Designing a minibinder for a Parcubacteria peptidase

The target is a peptidase from the Parcubacteria group, possibly a single domain of it.

Target sequence: MTKYILHGGLSIEDNVKNDKFYKEILKDMPSTVTILMVYFARDNYCRQDLFNIHKVLLAKNNPDQQINFLFAADDIEEFRKQVKQAQVMFVEGGSSERLIKYFQQLSDIKDLIQSLDVYVGSSAGASIIAQYYCSSIGDQIHESFGLLPIKVIKHYNETKTDKLRKLESMHPELKTYALAECEFIIL

Starting binder sequence: MMTVEEVRDFLMSLKINLAYLRLKGLLTKEEAEEIFDDAIREIKAYFDNEEELEKIIKEVREE

Predicted complex (target, then binder):
């Protein structure tokens, strides 16, 4: 049964809220753990730099664990091999459209995510787990992979109350989660 | 001479690298913010559409 950690955004900020987030990711993991880091929501130019900063943030918050980091490959078959090696998948934010486009190439993406011990998604990475999510720009509501029967709005703050109300009103049988930056929920 | 996409990519890369230097103890938060703001000021001097630029800055700060 996969543990889902859904984070509202700003994963690279070094603060007390994100410290709790990075500790939660490995809280129940063994002393040696493999984490697959996924940057498909980002353009190529920043993926390595993000990988480097995330490695520091994860290591500093989990000093008693040996973490084996995998950098997600673009090649579909290599990506599948990486998922099977990992206990944890961390999906960084960016373009939800780009992230969905990549994962749509995998007819088995739901099964792959459900094979993990922990799925971690920040911003766009959180949105793709939901059935419906609110776009960061404008008021559009989008459908996603629906690994959980939920609705999500990310980067939440007081200025987005109208977006939250709109999201809550559609498909009211589905629970809505408003995810503030640096904050997370566990499902 | 920079396009909208090149400005966004540059500012995002700068933000990430400044965050890394802060983690390494090589910059304070205040120093990183000053460097980022200086870069924005330089781009504003050469970028024609201020409304588009402000949208990009907001997107980068929120990422």
């Amino acid at each position: 049964m996969t543990k889902y950690i859904l984070h509202g955004g700003l994963s690279i900020e070094d603060n007390v809220k994100n410290d709790k987030f990075y500790k939660e990711i490995l809280k129940d993991m063994p002393s040696t753990v493999t984490i697959l880091m996924v940057y498909f929501a980002r353009d190529n130019y920043c993926r390595q730099d993000l990988f480097n900063i995330h490695k520091v943030l994860l290591a500093k918050n989990n000093p008693d664990q040996q973490i084996n980091f995998l950098f997600a490959a673009d090649d579909i078959e290599e990506f599948r091999k990486q998922v099977k090696q990992a206990q944890v998948m961390f999906v960084e934010g960016g373009s939800s459209e780009r992230l969905i486009k990549y994962f749509q190439q995998l007819s088995d993406i739901k099964d792959l995510i459900q094979s993990l011990d922990v799925y971690v998604g920040s911003s766009a990475g959180a949105s793709i787990i939901a059935q419906y999510y609110c776009s960061s720009i404008g008021d559009q509501i989008h459908e996603s992979f629906g690994l959980l029967p939920i609705k999500v709005i990310k980067h939440y703050n007081e200025t987005k109350t109208d977006k939250l109300r709109k999201l809550e009103s559609m498909h009211p049988e589905l629970k809505t989660y408003a995810l503030a930056e640096c904050e997370f929920i566990i499902l | 001479m920079m396009t909208v996409e090149e400005v966004r990519d540059f500012l995002m890369s700068l933000k990430i690298n400044l965050a890394y230097l802060r983690l390494k103890g090589l910059l304070t938060k205040e120093e990183a913010e000053e460097i980022f703001d200086d870069a924005i000021r330089e781009i504003k001097a050469y970028f024609d559409n201020e409304e588009e630029l402000e949208k990009i800055i907001k997107e980068v700060r929120e990422e």

The structures here are computed rather than measured, and every effect on binding is a judgement based on how a predictive model rates the interface.

1. What happens when the binder's last residue changes, Glu63 to Gln? Binding is expected to stay about the same, so the starting design remains the incumbent. Glu63 forms a salt bridge with the target's Arg42, and the neutral amide hydrogen-bonds to the same arginine. The negative charge therefore seems dispensable here.

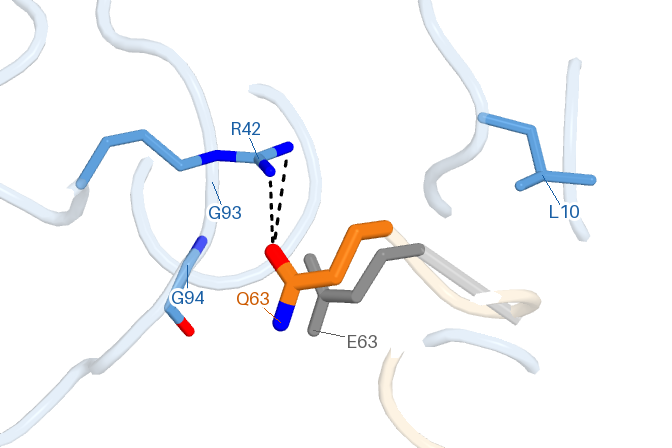
Glu63 to Gln beside Arg42 and Gly94, with the old side chain gray, the new one orange and target residues blue. Only one of the repeated predictions is pictured each time, with dashes for its possible hydrogen bonds; only those that persist from model to model count as bonds in the text.

2. How does the binder respond to Tyr20 to His, in helix 1, with Lys55 to Gln, in helix 3? It is expected to be a much weaker binder, and both mutations are dropped. Tyr20 rests against the target's Ile53, while Lys55 has no consistent partner. The variant cannot be placed reliably. A smaller, more polar ring may cover isoleucine poorly, though the two mutations cannot be judged separately.

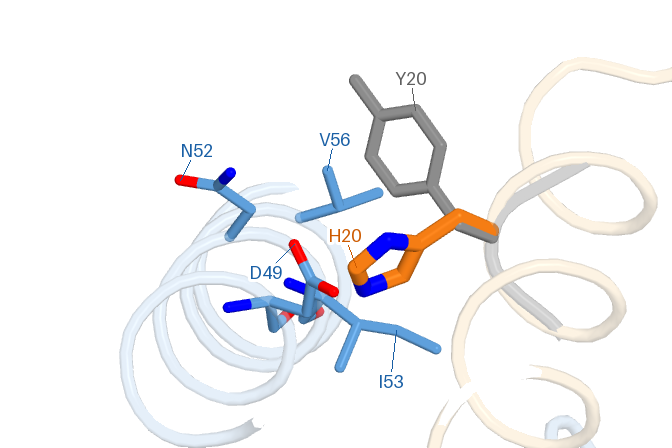
Tyr20 to His, overlaid on the earlier pose, near the target's Asn52, Ile53 and Val56.

3. What about Asp9 to Leu, Leu23 to Glu and Lys55 to Ile together? A far weaker binder is expected, with no dependable pose, and the incumbent stays. Asp9 lies against the target's Tyr45, close to Asp43, and Leu23 nestles against Asp14, Val56 and Leu57. Glutamate at 23 is a plausible culprit, since it would put a negative charge beside an aspartate and two hydrophobic side chains.

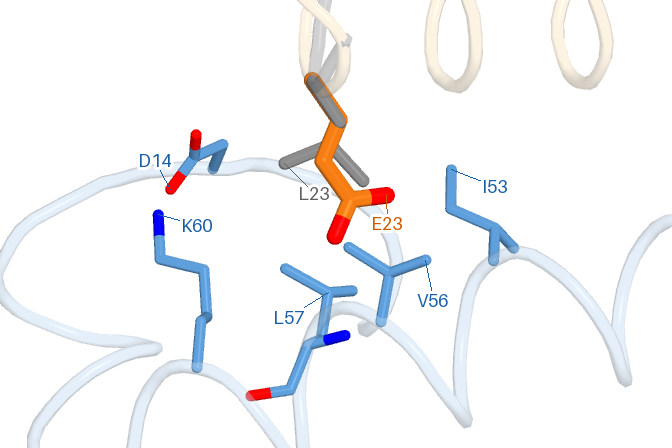
Leu23 to Glu, overlaid on the earlier pose, near the target's Asp14, Val56 and Leu57.

4. Where do Ala19 to Tyr, Glu62 to Gln and Glu63 to Asp lead? This variant is expected to bind much more weakly and is set aside. In the incumbent, Ala19 grazes the target's Ile12 and Ile53, Glu62 has a backbone hydrogen bond with His155, and Glu63 pairs with Arg42. The variant's position is uncertain, so we can only guess: tyrosine may crowd the interface, or the shorter aspartate may fall short of Arg42.

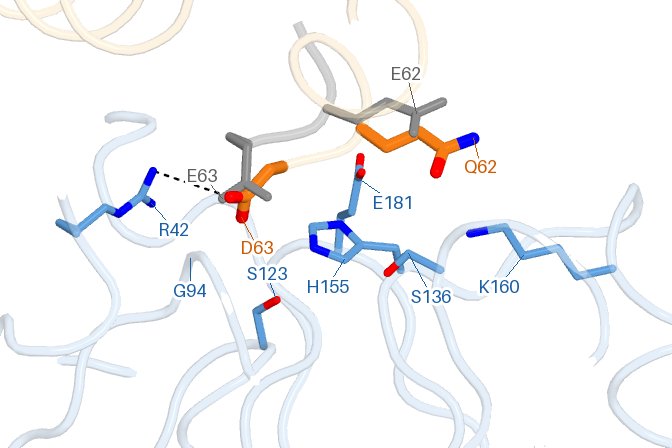
Glu63 to Asp and Glu62 to Gln, with the target's Arg42, His155 and Lys160.

5. And Glu62 to Lys alone, at the end of helix 3? The result is expected to be a weaker binder, so glutamate stays. No trustworthy pose emerges. Losing a backbone bond to the target's His155 is not an obvious consequence of changing a side chain, but the new positive charge may be repelled by the nearby Lys160.

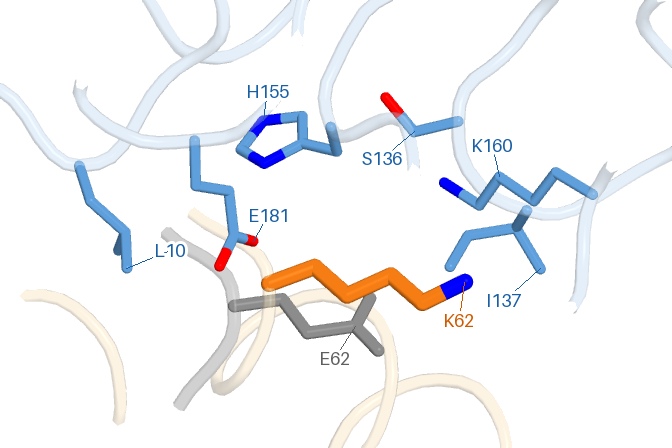
Glu62 to Lys near the target's His155, Lys160 and Glu181.

6. What does Leu23 to Asn do on its own? We expect a much weaker binder, and the incumbent keeps its leucine. With asparagine facing the target's Asp14, Val56 and Leu57, the model finds no convincing arrangement. The two side chains are similar in size, which suggests that this spot needs leucine's hydrophobic surface, in keeping with step 3.

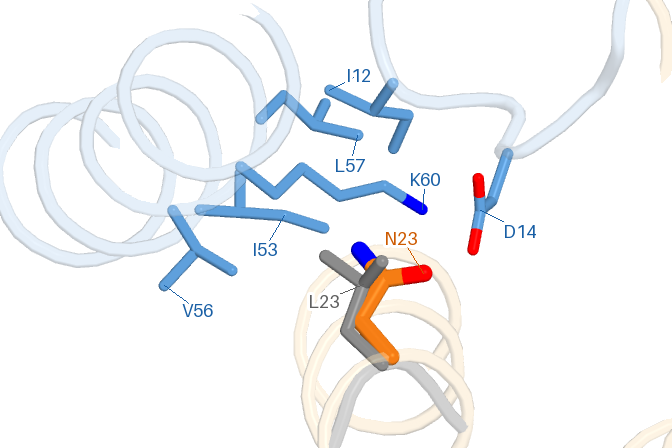
Leu23 to Asn, overlaid on the earlier pose, near the target's Asp14, Val56 and Leu57.

7. What follows from Asp9 to Lys, in helix 1? This design is expected to be a stronger binder and becomes the incumbent. Both side chains lie against the target's Tyr45, but aspartate also brings a negative charge close to Asp43. Lysine forms no salt bridge, so the gain probably comes from relieving that repulsion.

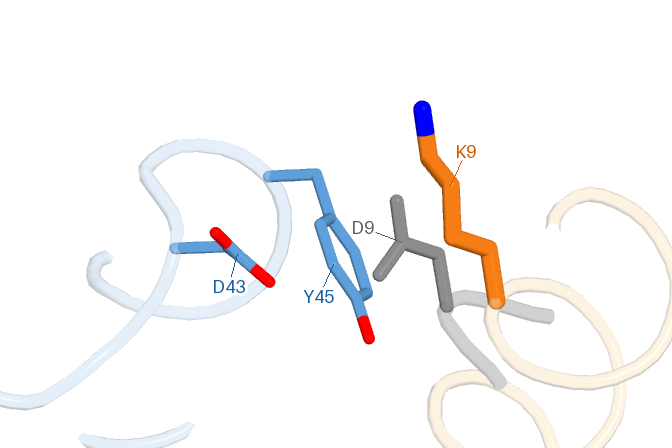
Asp9 to Lys beside the target's Asp43 and Tyr45.

8. How do Tyr20 to Trp and Arg61 to Lys fare? A much stronger binder is expected, and both mutations are carried forward. Tyrosine covers only the target's Ile53, whereas the larger indole spreads across Asn52, Ile53 and Val56. Position 61 just brushes Leu10 either way. Elsewhere, the binder's Glu62 now presses against His155 and forms a salt bridge with Lys160. Tryptophan is the likelier contributor, although this step does not isolate it.

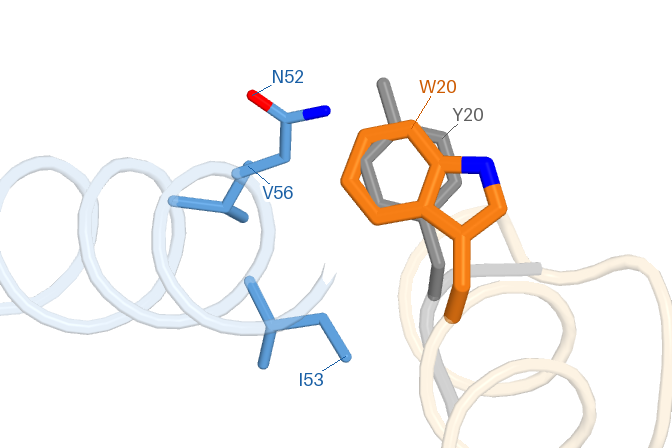
Tyr20 to Trp against the target's Asn52, Ile53 and Val56.

9. What if the same position changes again, Trp20 to Gln? The variant is expected to be a weaker binder, so tryptophan stays. Glutamine keeps contact with the target's Ile53 but gives up Asn52 and Val56, and the binder's Ala19 loses its packing against Ile12. This single change supports the idea that a broad aromatic face suits this stretch of target helix.

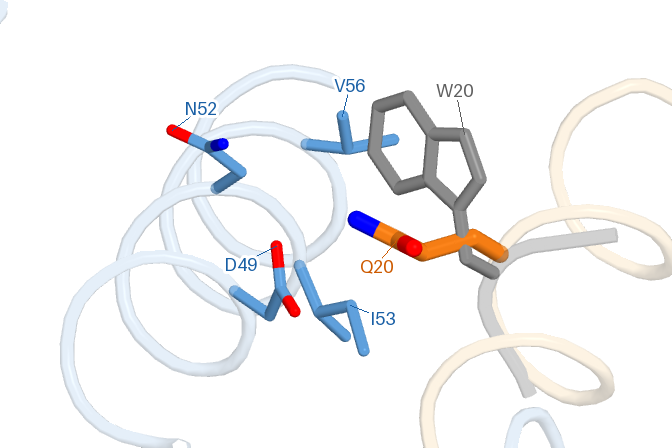
Trp20 to Gln near the target's Asn52, Ile53 and Val56.

10. What comes of Ile16 to Arg, Leu23 to Phe and Glu62 to Asn? Predicted binding is far weaker, and none of them is kept. Ile16 sits against the target's Cys46, Asp49 and Leu50, Leu23 against Asp14, Ile53, Val56 and Leu57, and Glu62 against His155 and Lys160. The variant has no reliable pose. Arginine or phenylalanine may be too bulky, and asparagine cannot form a salt bridge, but we cannot apportion the loss.

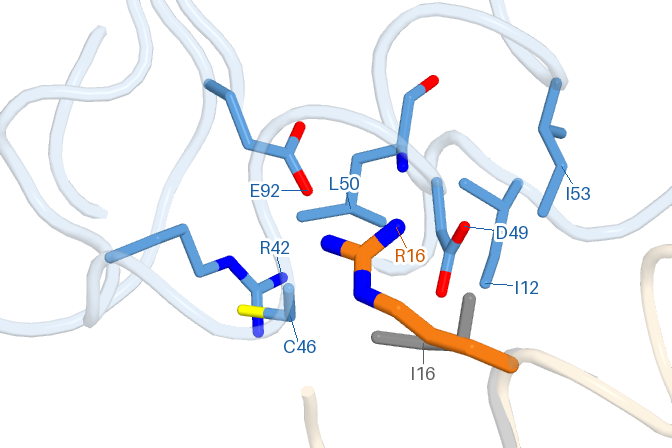
Ile16 to Arg, overlaid on the earlier pose, near the target's Cys46, Asp49 and Leu50.

11. How about Arg8 to Phe, Arg22 to Lys and Glu63 to Tyr? Together they are expected to make a stronger binder, which takes over as the incumbent. Position 8 still only skims the target's Tyr45, and Lys22 preserves the salt bridge to Glu13. Tyr63 trades a salt bridge and backbone hydrogen bond with Arg42 for packing against Arg42, Gly94 and Ser95. Aromatic rings can lie well along arginine and glycine, though the credit belongs to the set.

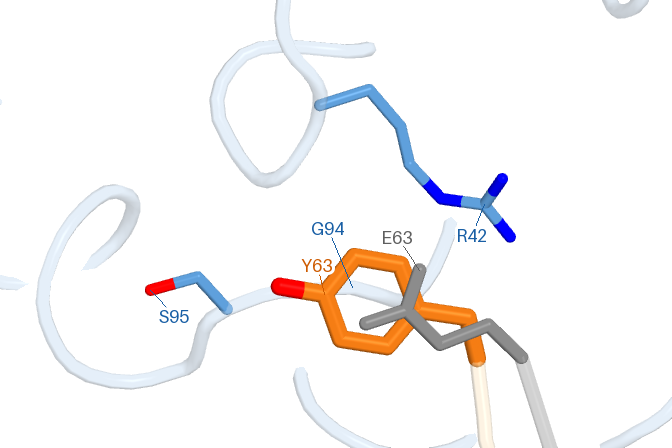
Glu63 to Tyr beside the target's Arg42, Gly94 and Ser95.

12. What is the effect of Met12 to Glu, Lys15 to Phe and Lys58 to Gln? A stronger binder is expected, and all three join the incumbent. Glu12 retains methionine's packing on the target's Tyr45, adding a hydrogen bond to it and a salt bridge to Arg42. Phe15 covers the hydrophobic Leu10 and Ile12, where lysine only grazed Leu10. Gln58, like lysine, leans on Ile137. The binder's tail also gains hydrogen bonds, from Glu62 to Ser123 and Ser136 and from Tyr63 to Gly94. Any of these may contribute.

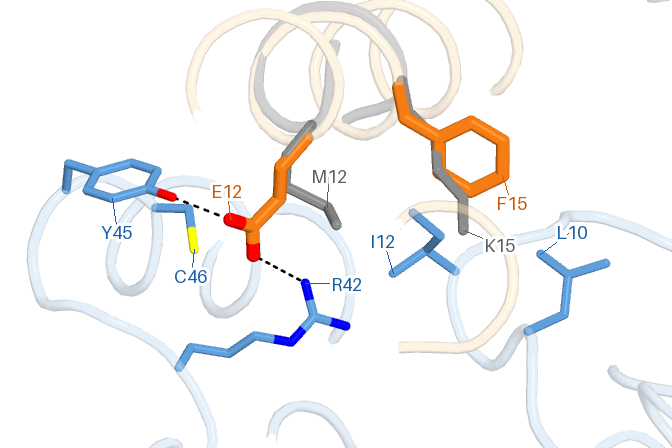
Met12 to Glu and Lys15 to Phe, with the target's Leu10, Ile12, Arg42 and Tyr45.

13. Does Glu59 to Tyr, in helix 3, change anything? The design is expected to bind about as well as the incumbent, which stays. Tyrosine settles against the target's Ile137, which glutamate hardly reaches, yet the added contact brings no clear benefit.

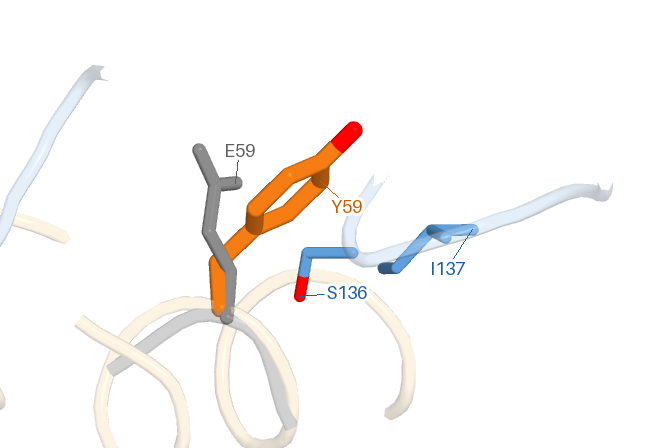
Glu59 to Tyr near the target's Ser136 and Ile137.

14. What do Phe8 to Leu, Lys61 to Tyr and Tyr63 to Gln bring? The combination is expected to be a weaker binder and is discarded. Positions 8 and 61 remain marginal, near the target's Tyr45 and its His155 and Glu181 respectively. Gln63 keeps its backbone bonds and its packing on Arg42 and Gly94 but loses Ser95. The binder's Glu59 gains contact with Ile137, while Glu62 loses its backbone bond to Ser123. A looser tail may be responsible, but no single mutation can be blamed.

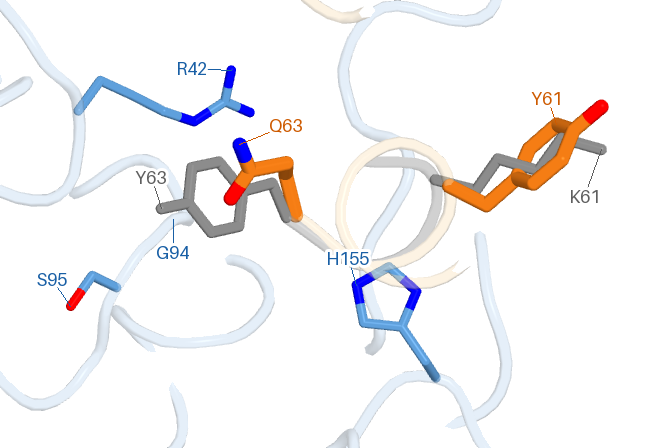
Tyr63 to Gln and Lys61 to Tyr, with the target's Arg42, Gly94, Ser95 and His155.

15. What does one added hydroxyl do, in Phe8 to Tyr? A weaker binder is expected, so phenylalanine stays. Either ring only brushes the target's Tyr45, so local contacts do not explain the result. Farther away, the binder's Glu62 and Tyr63 lose backbone bonds to Ser123 and Gly94, while Tyr63 gains one to His155 and Glu59 meets Ile137. As in step 14, replacing Phe8 coincides with a rearranged tail.

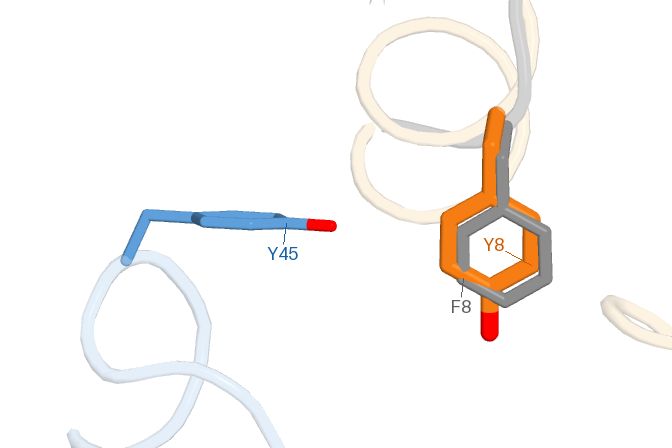
Phe8 to Tyr beside the target's Tyr45.

The best design is the incumbent from step 12, carrying the mutations of steps 7, 8, 11 and 12. Its interface is modelled with confidence, and it is expected to be a much stronger binder than the start.

Final binder sequence: MMTVEEVFKFLESLFINLAWLKLKGLLTKEEAEEIFDDAIREIKAYFDNEEELEKIIQEVKEY

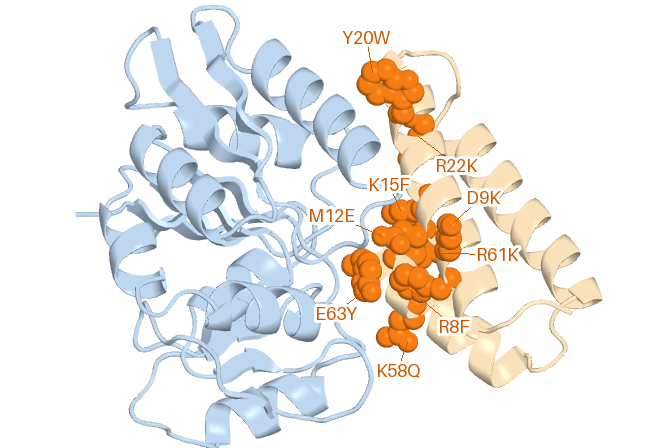
The final complex, with the target pale blue, the binder pale orange and side chains that differ from the start as orange spheres.

So what does this target want? The predictions favor a hydrophobic face on the binder's helix 1: Phe15 and a small Ala19 by the target's Leu10 and Ile12, Ile16 by Cys46 and Leu50, a broad Trp20 over Ile53 and Val56, and Leu23 against Val56 and Leu57. Around it they favor complementary charges, with the binder's Glu12 paired to Arg42 and Lys22 to Glu13. In the binder's tail they favor an acidic Glu62 by the target's His155 and Lys160, and an aromatic Tyr63 along Arg42, Gly94 and Ser95. Several of these preferences rest on grouped mutations. Single mutations argue against an acid at binder position 9, a small polar side chain at 20 or 23, a positive charge at 62 and, for unclear reasons, tyrosine at 8.